Interviewer: A lone tryptophan stands out among the glutamates and small aliphatic residues of this site on a Holliday junction resolvase.

The target sequence is: MKPQSAKAKGRSLQKWVCEKIAEVTGLEWGKDKPIESRPSGQSGTDVRLEDQVLKIFPFSVECKFQERWKIPQWIEQAKANKIEGTNWLLICKQSRQPPIVILEAEAFFDILKKAKMGVDG

The starting nanobody is: QVKLQESGGGLVQPGGSLRLSCASSVPLFKFSLVGWYRQAPGKQRELVAGINLLGTTFYADSVKGRFTISRDDAKNTVFLQMNSLTTEDTAVYYCNAKLYRSGKFEHYWGQGTQVTVSS

Predicted starting complex, target first:
Amino acid sequence: MKPQSAKAKGRSLQKWVCEKIAEVTGLEWGKDKPIESRPSGQSGTDVRLEDQVLKIFPFSVECKFQERWKIPQWIEQAKANKIEGTNWLLICKQSRQPPIVILEAEAFFDILKKAKMGVDG
Amino acid sequence: QVKLQESGGGLVQPGGSLRLSCASSVPLFKFSLVGWYRQAPGKQRELVAGINLLGTTFYADSVKGRFTISRDDAKNTVFLQMNSLTTEDTAVYYCNAKLYRSGKFEHYWGQGTQVTVSS
Repeated sequence: MKPQSAKAKGRSLQKWVCEKIAEVTGLEWGKDKPIESRPSGQSGTDVRLEDQVLKIFPFSVECKFQERWKIPQWIEQAKANKIEGTNWLLICKQSRQPPIVILEAEAFFDILKKAKMGVDG
Repeated sequence: QVKLQESGGGLVQPGGSLRLSCASSVPLFKFSLVGWYRQAPGKQRELVAGINLLGTTFYADSVKGRFTISRDDAKNTVFLQMNSLTTEDTAVYYCNAKLYRSGKFEHYWGQGTQVTVSS
């Protein structure tokens, strides 16, 4: 199998994230849809979310598909692109590895408190 | 094969209540959104209520405050509690499930259950 270009890898990860958001929210993704992958060379978050999505998925997503990771620099980029009122998410991937998510630890526990763990009680 | 089977329809007087059920042949967590549509004679099918994987509920304006959607994942069943029914609620009610696959949502439909509200 031919290795993907760096641009194709980045686009594939953004697509995957858009699909996951669509899957859990039930909202459409694609060009001019509530969930959209931001084209290369545009400023802003890697995944563009309309207000209707942000009300139920209040996250600003930054995507990095690279073999060597620059976590501190990527966190600063995620913070710089973050929409006010959201938490930043940094989605990182290496070839042949599952994507992982990095977020502030406080944000993670706040999410759990608000969700009440989604079980009885 | 995804199969959805509605039950709980029937005849009820105005102001009455009914509870619709939709049993799924597959686990509900496979669907991005499950819910109910309705179609009155001569009218287009319209969304009534939905519930997604995050537990977010959606309601048509005409039923807010009167109808409640819920899901029981252990029973693979979606419910619609319908209170304060009026003749305007008379319709065939269809269970619907959205499955995200191959870049788009695919819809699965039940056969429908008749709800008739009349004095």

How do they meet?

Designer: Every structure and binding effect here is inferred by computation, not observed. Numbering runs sequentially along each chain, without an antibody scheme.

The target presents a helix carrying E19 and A22 through T25, a loop from G26 to W29, and I56 on another helix. In the binder's CDR1, S32 hydrogen-bonds to the backbone of target E23. In CDR2, N52 does likewise with target T25, while L53 and L54 rest on target V24 and T56 meets target I56. In CDR3, K98 bonds to the backbone of target G26, Y100 lies against target E19 and W29, and F105 covers target A22 and G26 through E28.

Interviewer: What do S32R, F58N and F105K do to the binder?

Designer: Predicted affinity is far lower. No reliable pose emerges, so the new contacts are unknown. Losing S32's backbone bond or F105's broad packing could be responsible, whereas F58 only grazes target T25.

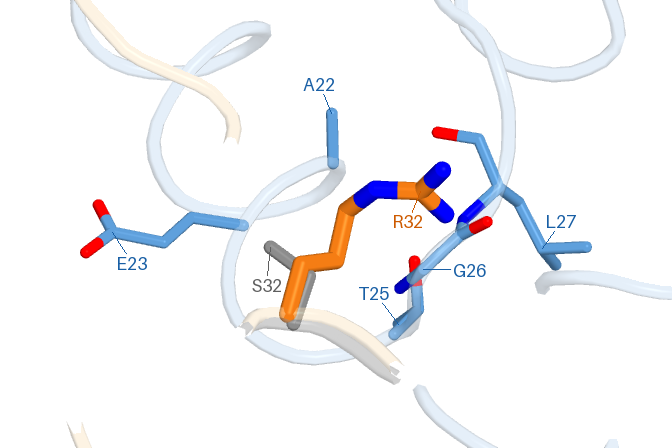
S32R is overlaid on the earlier pose near target A22, E23 and G26, with the old side chain gray, the new one orange and target residues blue. Dashes in these pictures mark polar contacts in a single prediction; the description keeps to bonds found in a majority of the models.

Interviewer: And N52S, L53S and G103L?

Designer: That design ranks far lower and cannot be placed with confidence. Serines may be too short to replace the CDR2 contacts with target V24 and T25, but the leucine in CDR3 could also contribute.

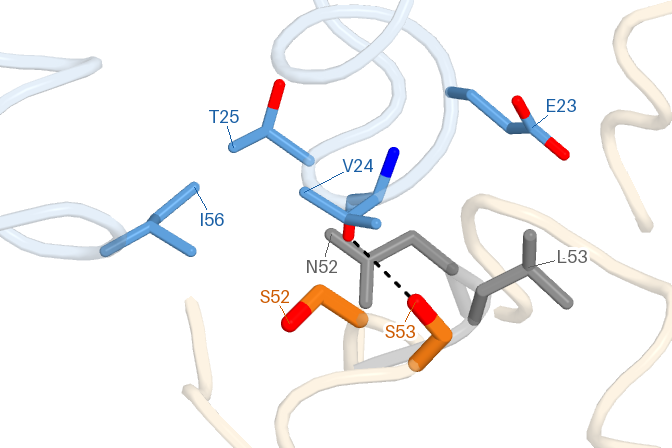
N52S and L53S appear beside target E23, V24, T25 and I56.

Interviewer: What about Y100F alone?

Designer: It comes out ahead in the prediction and becomes the working design. Removing the hydroxyl costs a hydrogen bond to target W29, but the ring now touches A22 and E23 as well as E19 and W29. The backbone of binder G103 also gains a bond to W29, which may make the hydroxyl dispensable.

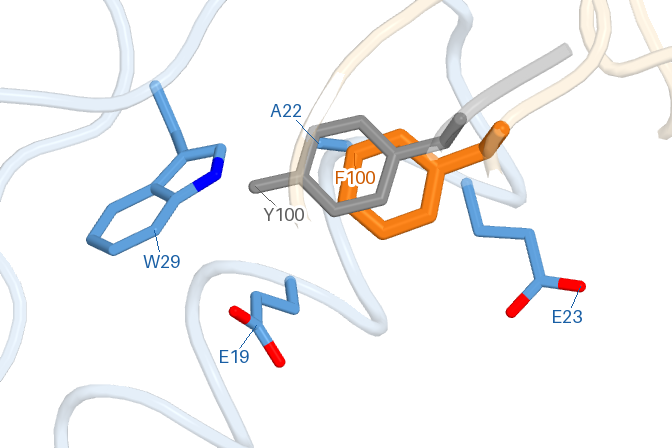
Y100F is shown with target E19, A22, E23 and W29.

Interviewer: How do F29S, T57K and F100L fare?

Designer: Predicted affinity is higher, so all three enter the working design. L100 keeps only target E19 and E23, perhaps fitting against their methylene groups, and binder L53 gains packing on E23. Binder positions 29 and 57 have no lasting target contact before or after. The contacts don't clearly explain the gain, and no single substitution can take the credit.

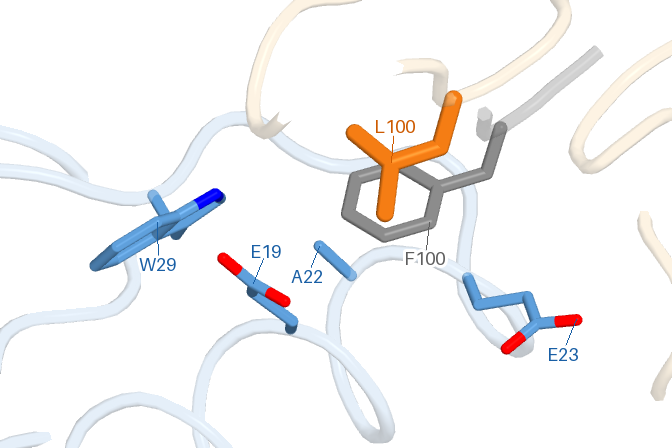
F100L is shown among target E19, A22, E23 and W29.

Interviewer: What happens with N52F, L53I and L100H?

Designer: The design is far inferior by the score, with no dependable pose. Phenylalanine cannot reproduce N52's bond to target T25. The other substitutions might disturb L53's backbone bond to target V24 or L100's packing on the helix.

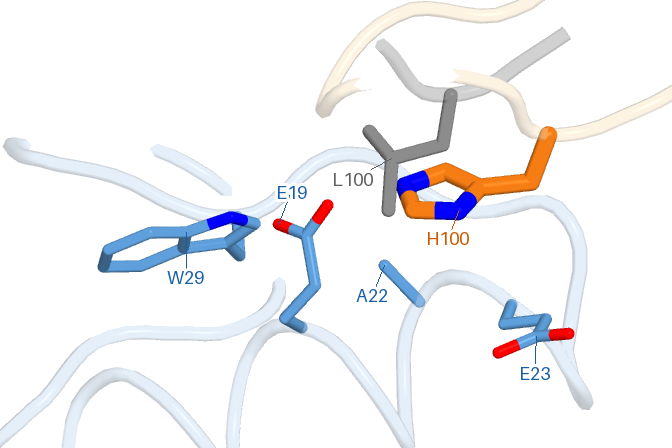
L100H appears with target E19, A22, E23 and W29.

Interviewer: And N52D by itself?

Designer: It ranks far lower, and its placement is uncertain. Aspartate has nearly asparagine's shape, but trades a hydrogen-bond donor for a negative charge. That suggests the backbone of target T25 needs the donor, or that this acidic site resists the charge.

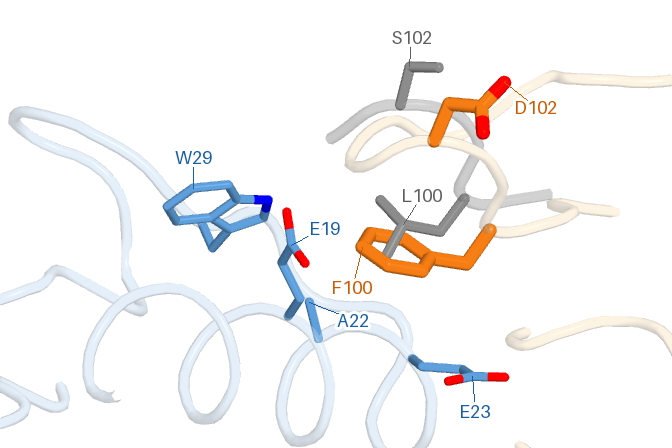
N52D is drawn beside target V24, T25 and I56.

Interviewer: How about L33M, L100F and S102D?

Designer: Predicted affinity is about the same, and the working design stays. M33 turns a glancing contact with target G26 into packing, F100 regains target A22 and W29, and position 102 remains unengaged. Meanwhile L53 loses target E23, and K98 loses the salt bridge it makes to target E28 in the working design. Gains and losses may cancel.

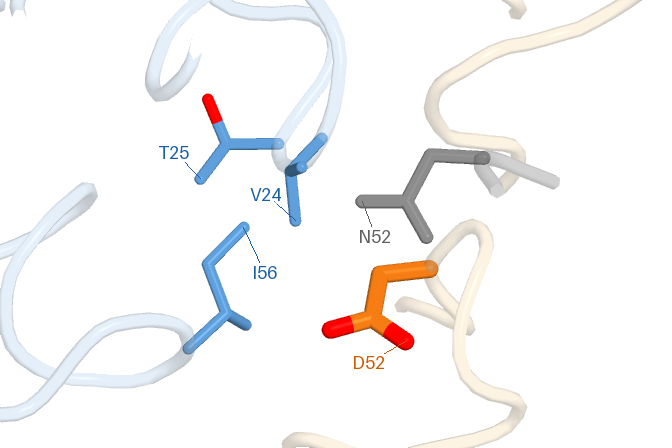
L100F and S102D are shown with target E19, A22, E23 and W29.

Interviewer: What comes of S32T, N52T and L100Q?

Designer: They come out far behind in the prediction, without a trustworthy pose. Two side chains that bond to the target backbone change together, and a nonpolar helix contact turns polar, so the causes cannot be separated.

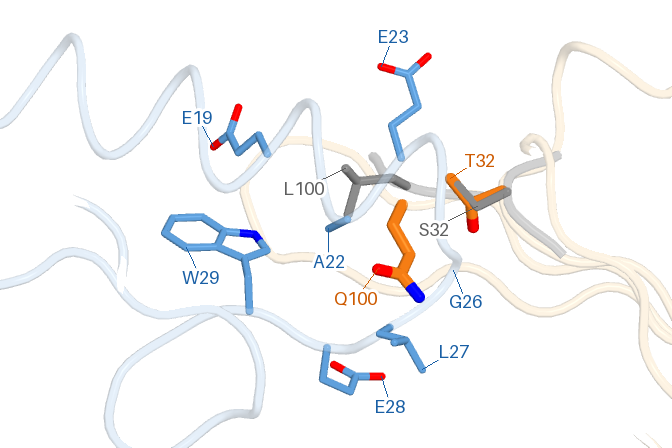
S32T and L100Q are overlaid on the earlier pose near target E19, E23, G26 and W29.

Interviewer: And L33V, F58H and L100E?

Designer: Predicted affinity is much lower, and the binding geometry is unresolved. L33 and F58 only brush the target. Repulsion between the new glutamate and target E19 and E23 is plausible, though this design doesn't isolate it.

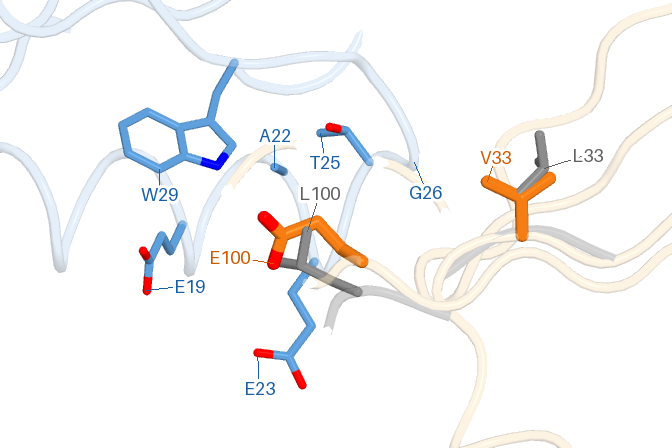
L100E and L33V are overlaid on the earlier pose near target E19, E23, T25 and G26.

Interviewer: Where do S32E, L54I and F105W rank?

Designer: Far lower, with no convincing complex. Glutamate would bring a negative charge beside target E23, isoleucine would reshape the contact with V24, and tryptophan might crowd the loop that F105 covers. Any of these could matter.

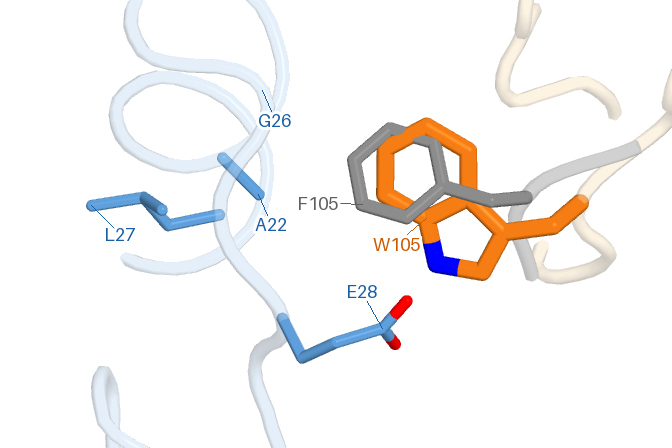
F105W is overlaid on the earlier pose beside target A22, G26, L27 and E28.

Interviewer: What does S32T do alone?

Designer: It is far inferior by the score. Threonine still touches target E23 but loses the backbone hydrogen bond. Binder F105 also loses target A22, although F58 gains target I56. The added methyl probably keeps the hydroxyl from lining up, so retaining a functional group need not retain its bond.

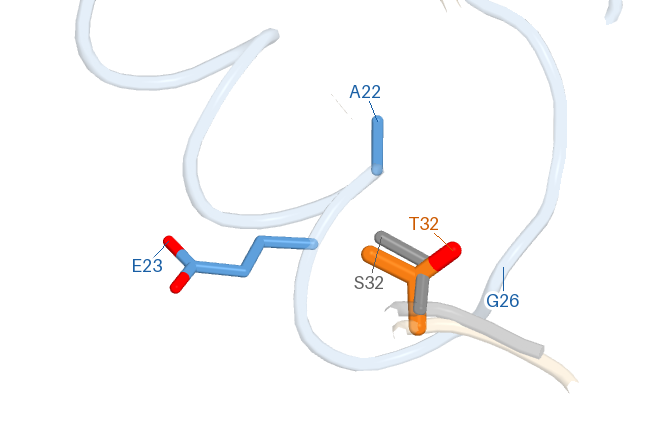
S32T is shown beside target A22, E23 and G26.

Interviewer: And L54W?

Designer: It ranks lower. Where leucine touches target V24, tryptophan also reaches T25 and I56, but neighboring binder L53 loses its packing on E23 and V24. The large ring seems to gain contact at its neighbor's expense.

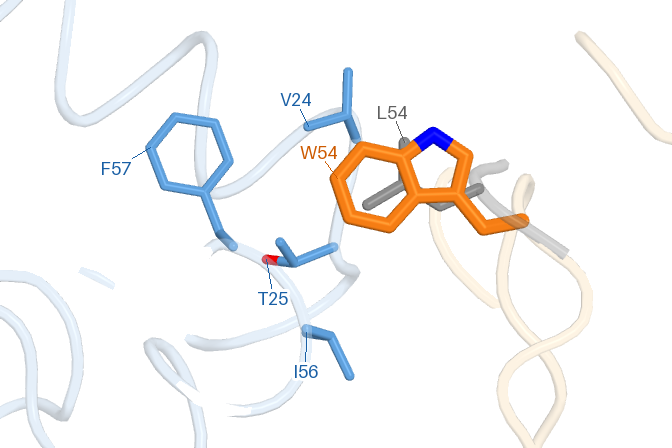
L54W appears with target V24, T25, I56 and F57.

Interviewer: What about N52I, L53H and G103V?

Designer: That design comes out far behind in the prediction and has no reliable placement. The original residues hydrogen-bond to target T25, V24 and W29, respectively. Isoleucine's side chain cannot make the first bond, and the other substitutions may strain the backbone geometry behind the rest.

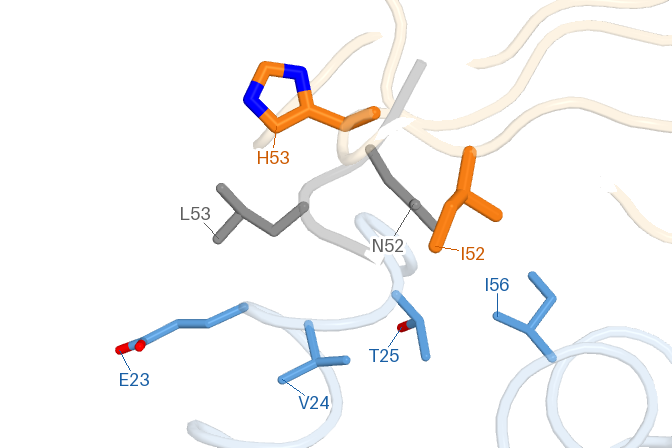
N52I and L53H are drawn with target E23, V24, T25 and I56.

Interviewer: How does L54F do?

Designer: Predicted affinity is lower. The ring keeps target V24 and adds I56, while binder F58 and K98 gain packing on target I56 and G26, respectively. Yet L53 again loses its packing on E23 and V24. Both aromatic substitutions suggest that L53's fit outweighs the added contacts.

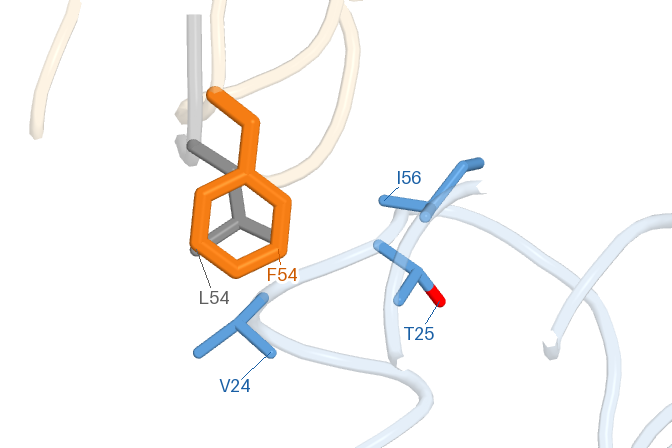
L54F is shown beside target V24, T25 and I56.

Interviewer: And S32R, N52P and F105Y?

Designer: They rank far lower, leaving no credible pose to inspect. S32 and N52 are each sensitive to substitution alone, so this says little about tyrosine against the target loop.

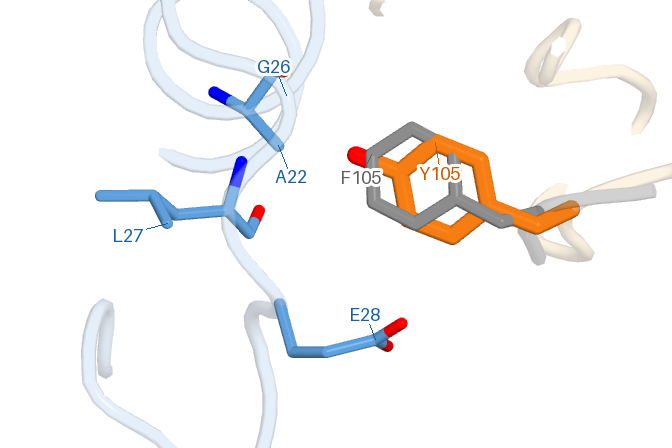
F105Y is overlaid on the earlier pose near target A22, G26, L27 and E28.

Interviewer: What follows from V34I, K98Y and L100Y?

Designer: The design is far inferior by the score. Y98 rests against target G26 but lacks lysine's bond to that backbone and its salt bridge to E28. Y100 trades target E23 for A22 and W29, hydrogen-bonding to W29 while binder G103 loses its own bond there. Position 34 still makes no steady contact. Either tyrosine could be costly.

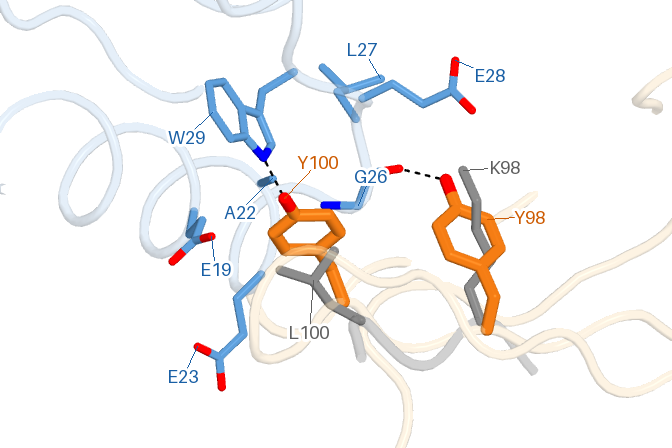
L100Y and K98Y appear with target E19, A22, G26, E28 and W29.

Interviewer: And G103I?

Designer: Predicted affinity is much lower. Packing against target W29 replaces glycine's backbone bond. Binder S102 picks up a backbone bond to W29 and L100 gains target A22, but K98's salt bridge to E28 disappears. Glycine may permit a CDR3 shape that serves W29 and E28 together.

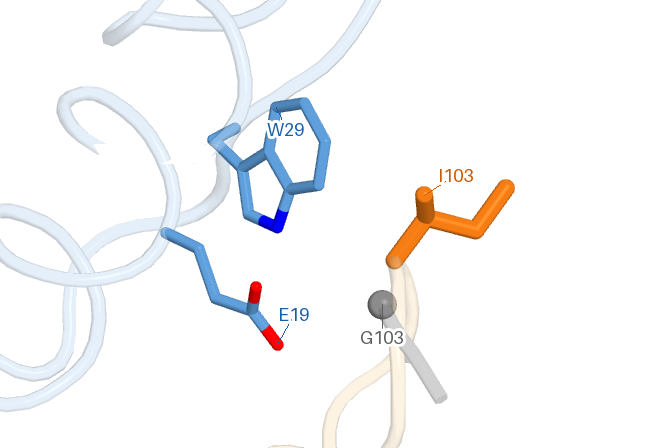
G103I is shown beside target E19 and W29.

Interviewer: Which design is best overall?

Designer: The one carrying F29S, T57K and Y100L. It ranks far higher than the start, with moderate confidence in its predicted interface.

Its sequence is: QVKLQESGGGLVQPGGSLRLSCASSVPLSKFSLVGWYRQAPGKQRELVAGINLLGTKFYADSVKGRFTISRDDAKNTVFLQMNSLTTEDTAVYYCNAKLLRSGKFEHYWGQGTQVTVSS

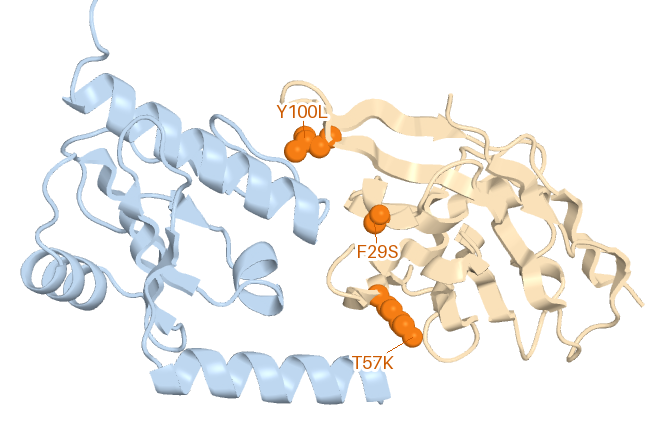
The whole complex shows the target in pale blue and the binder in pale orange, with F29S, T57K and Y100L as orange spheres.

Interviewer: What does this target want from a binder?

Designer: The predictions favor precise hydrogen bonds to the backbone where its helix ends: serine at binder position 32 for target E23, asparagine at 52 for T25, and lysine at 98 for G26, with a salt bridge to E28. The first two have support from single substitutions, while the lysine is changed only in combination.

Around those bonds, they favor leucines at 53 and 54 against target V24, nonpolar leucine or phenylalanine at 100 against the helix, and glycine at 103 beside target W29. Binder F105 covers the loop, though its contribution is never isolated. They disfavor threonine at 32, aspartate at 52, aromatic bulk at 54, a large side chain at 103 and, less certainly, polar groups at 100. Extra contact appears to help little when it displaces an existing fit.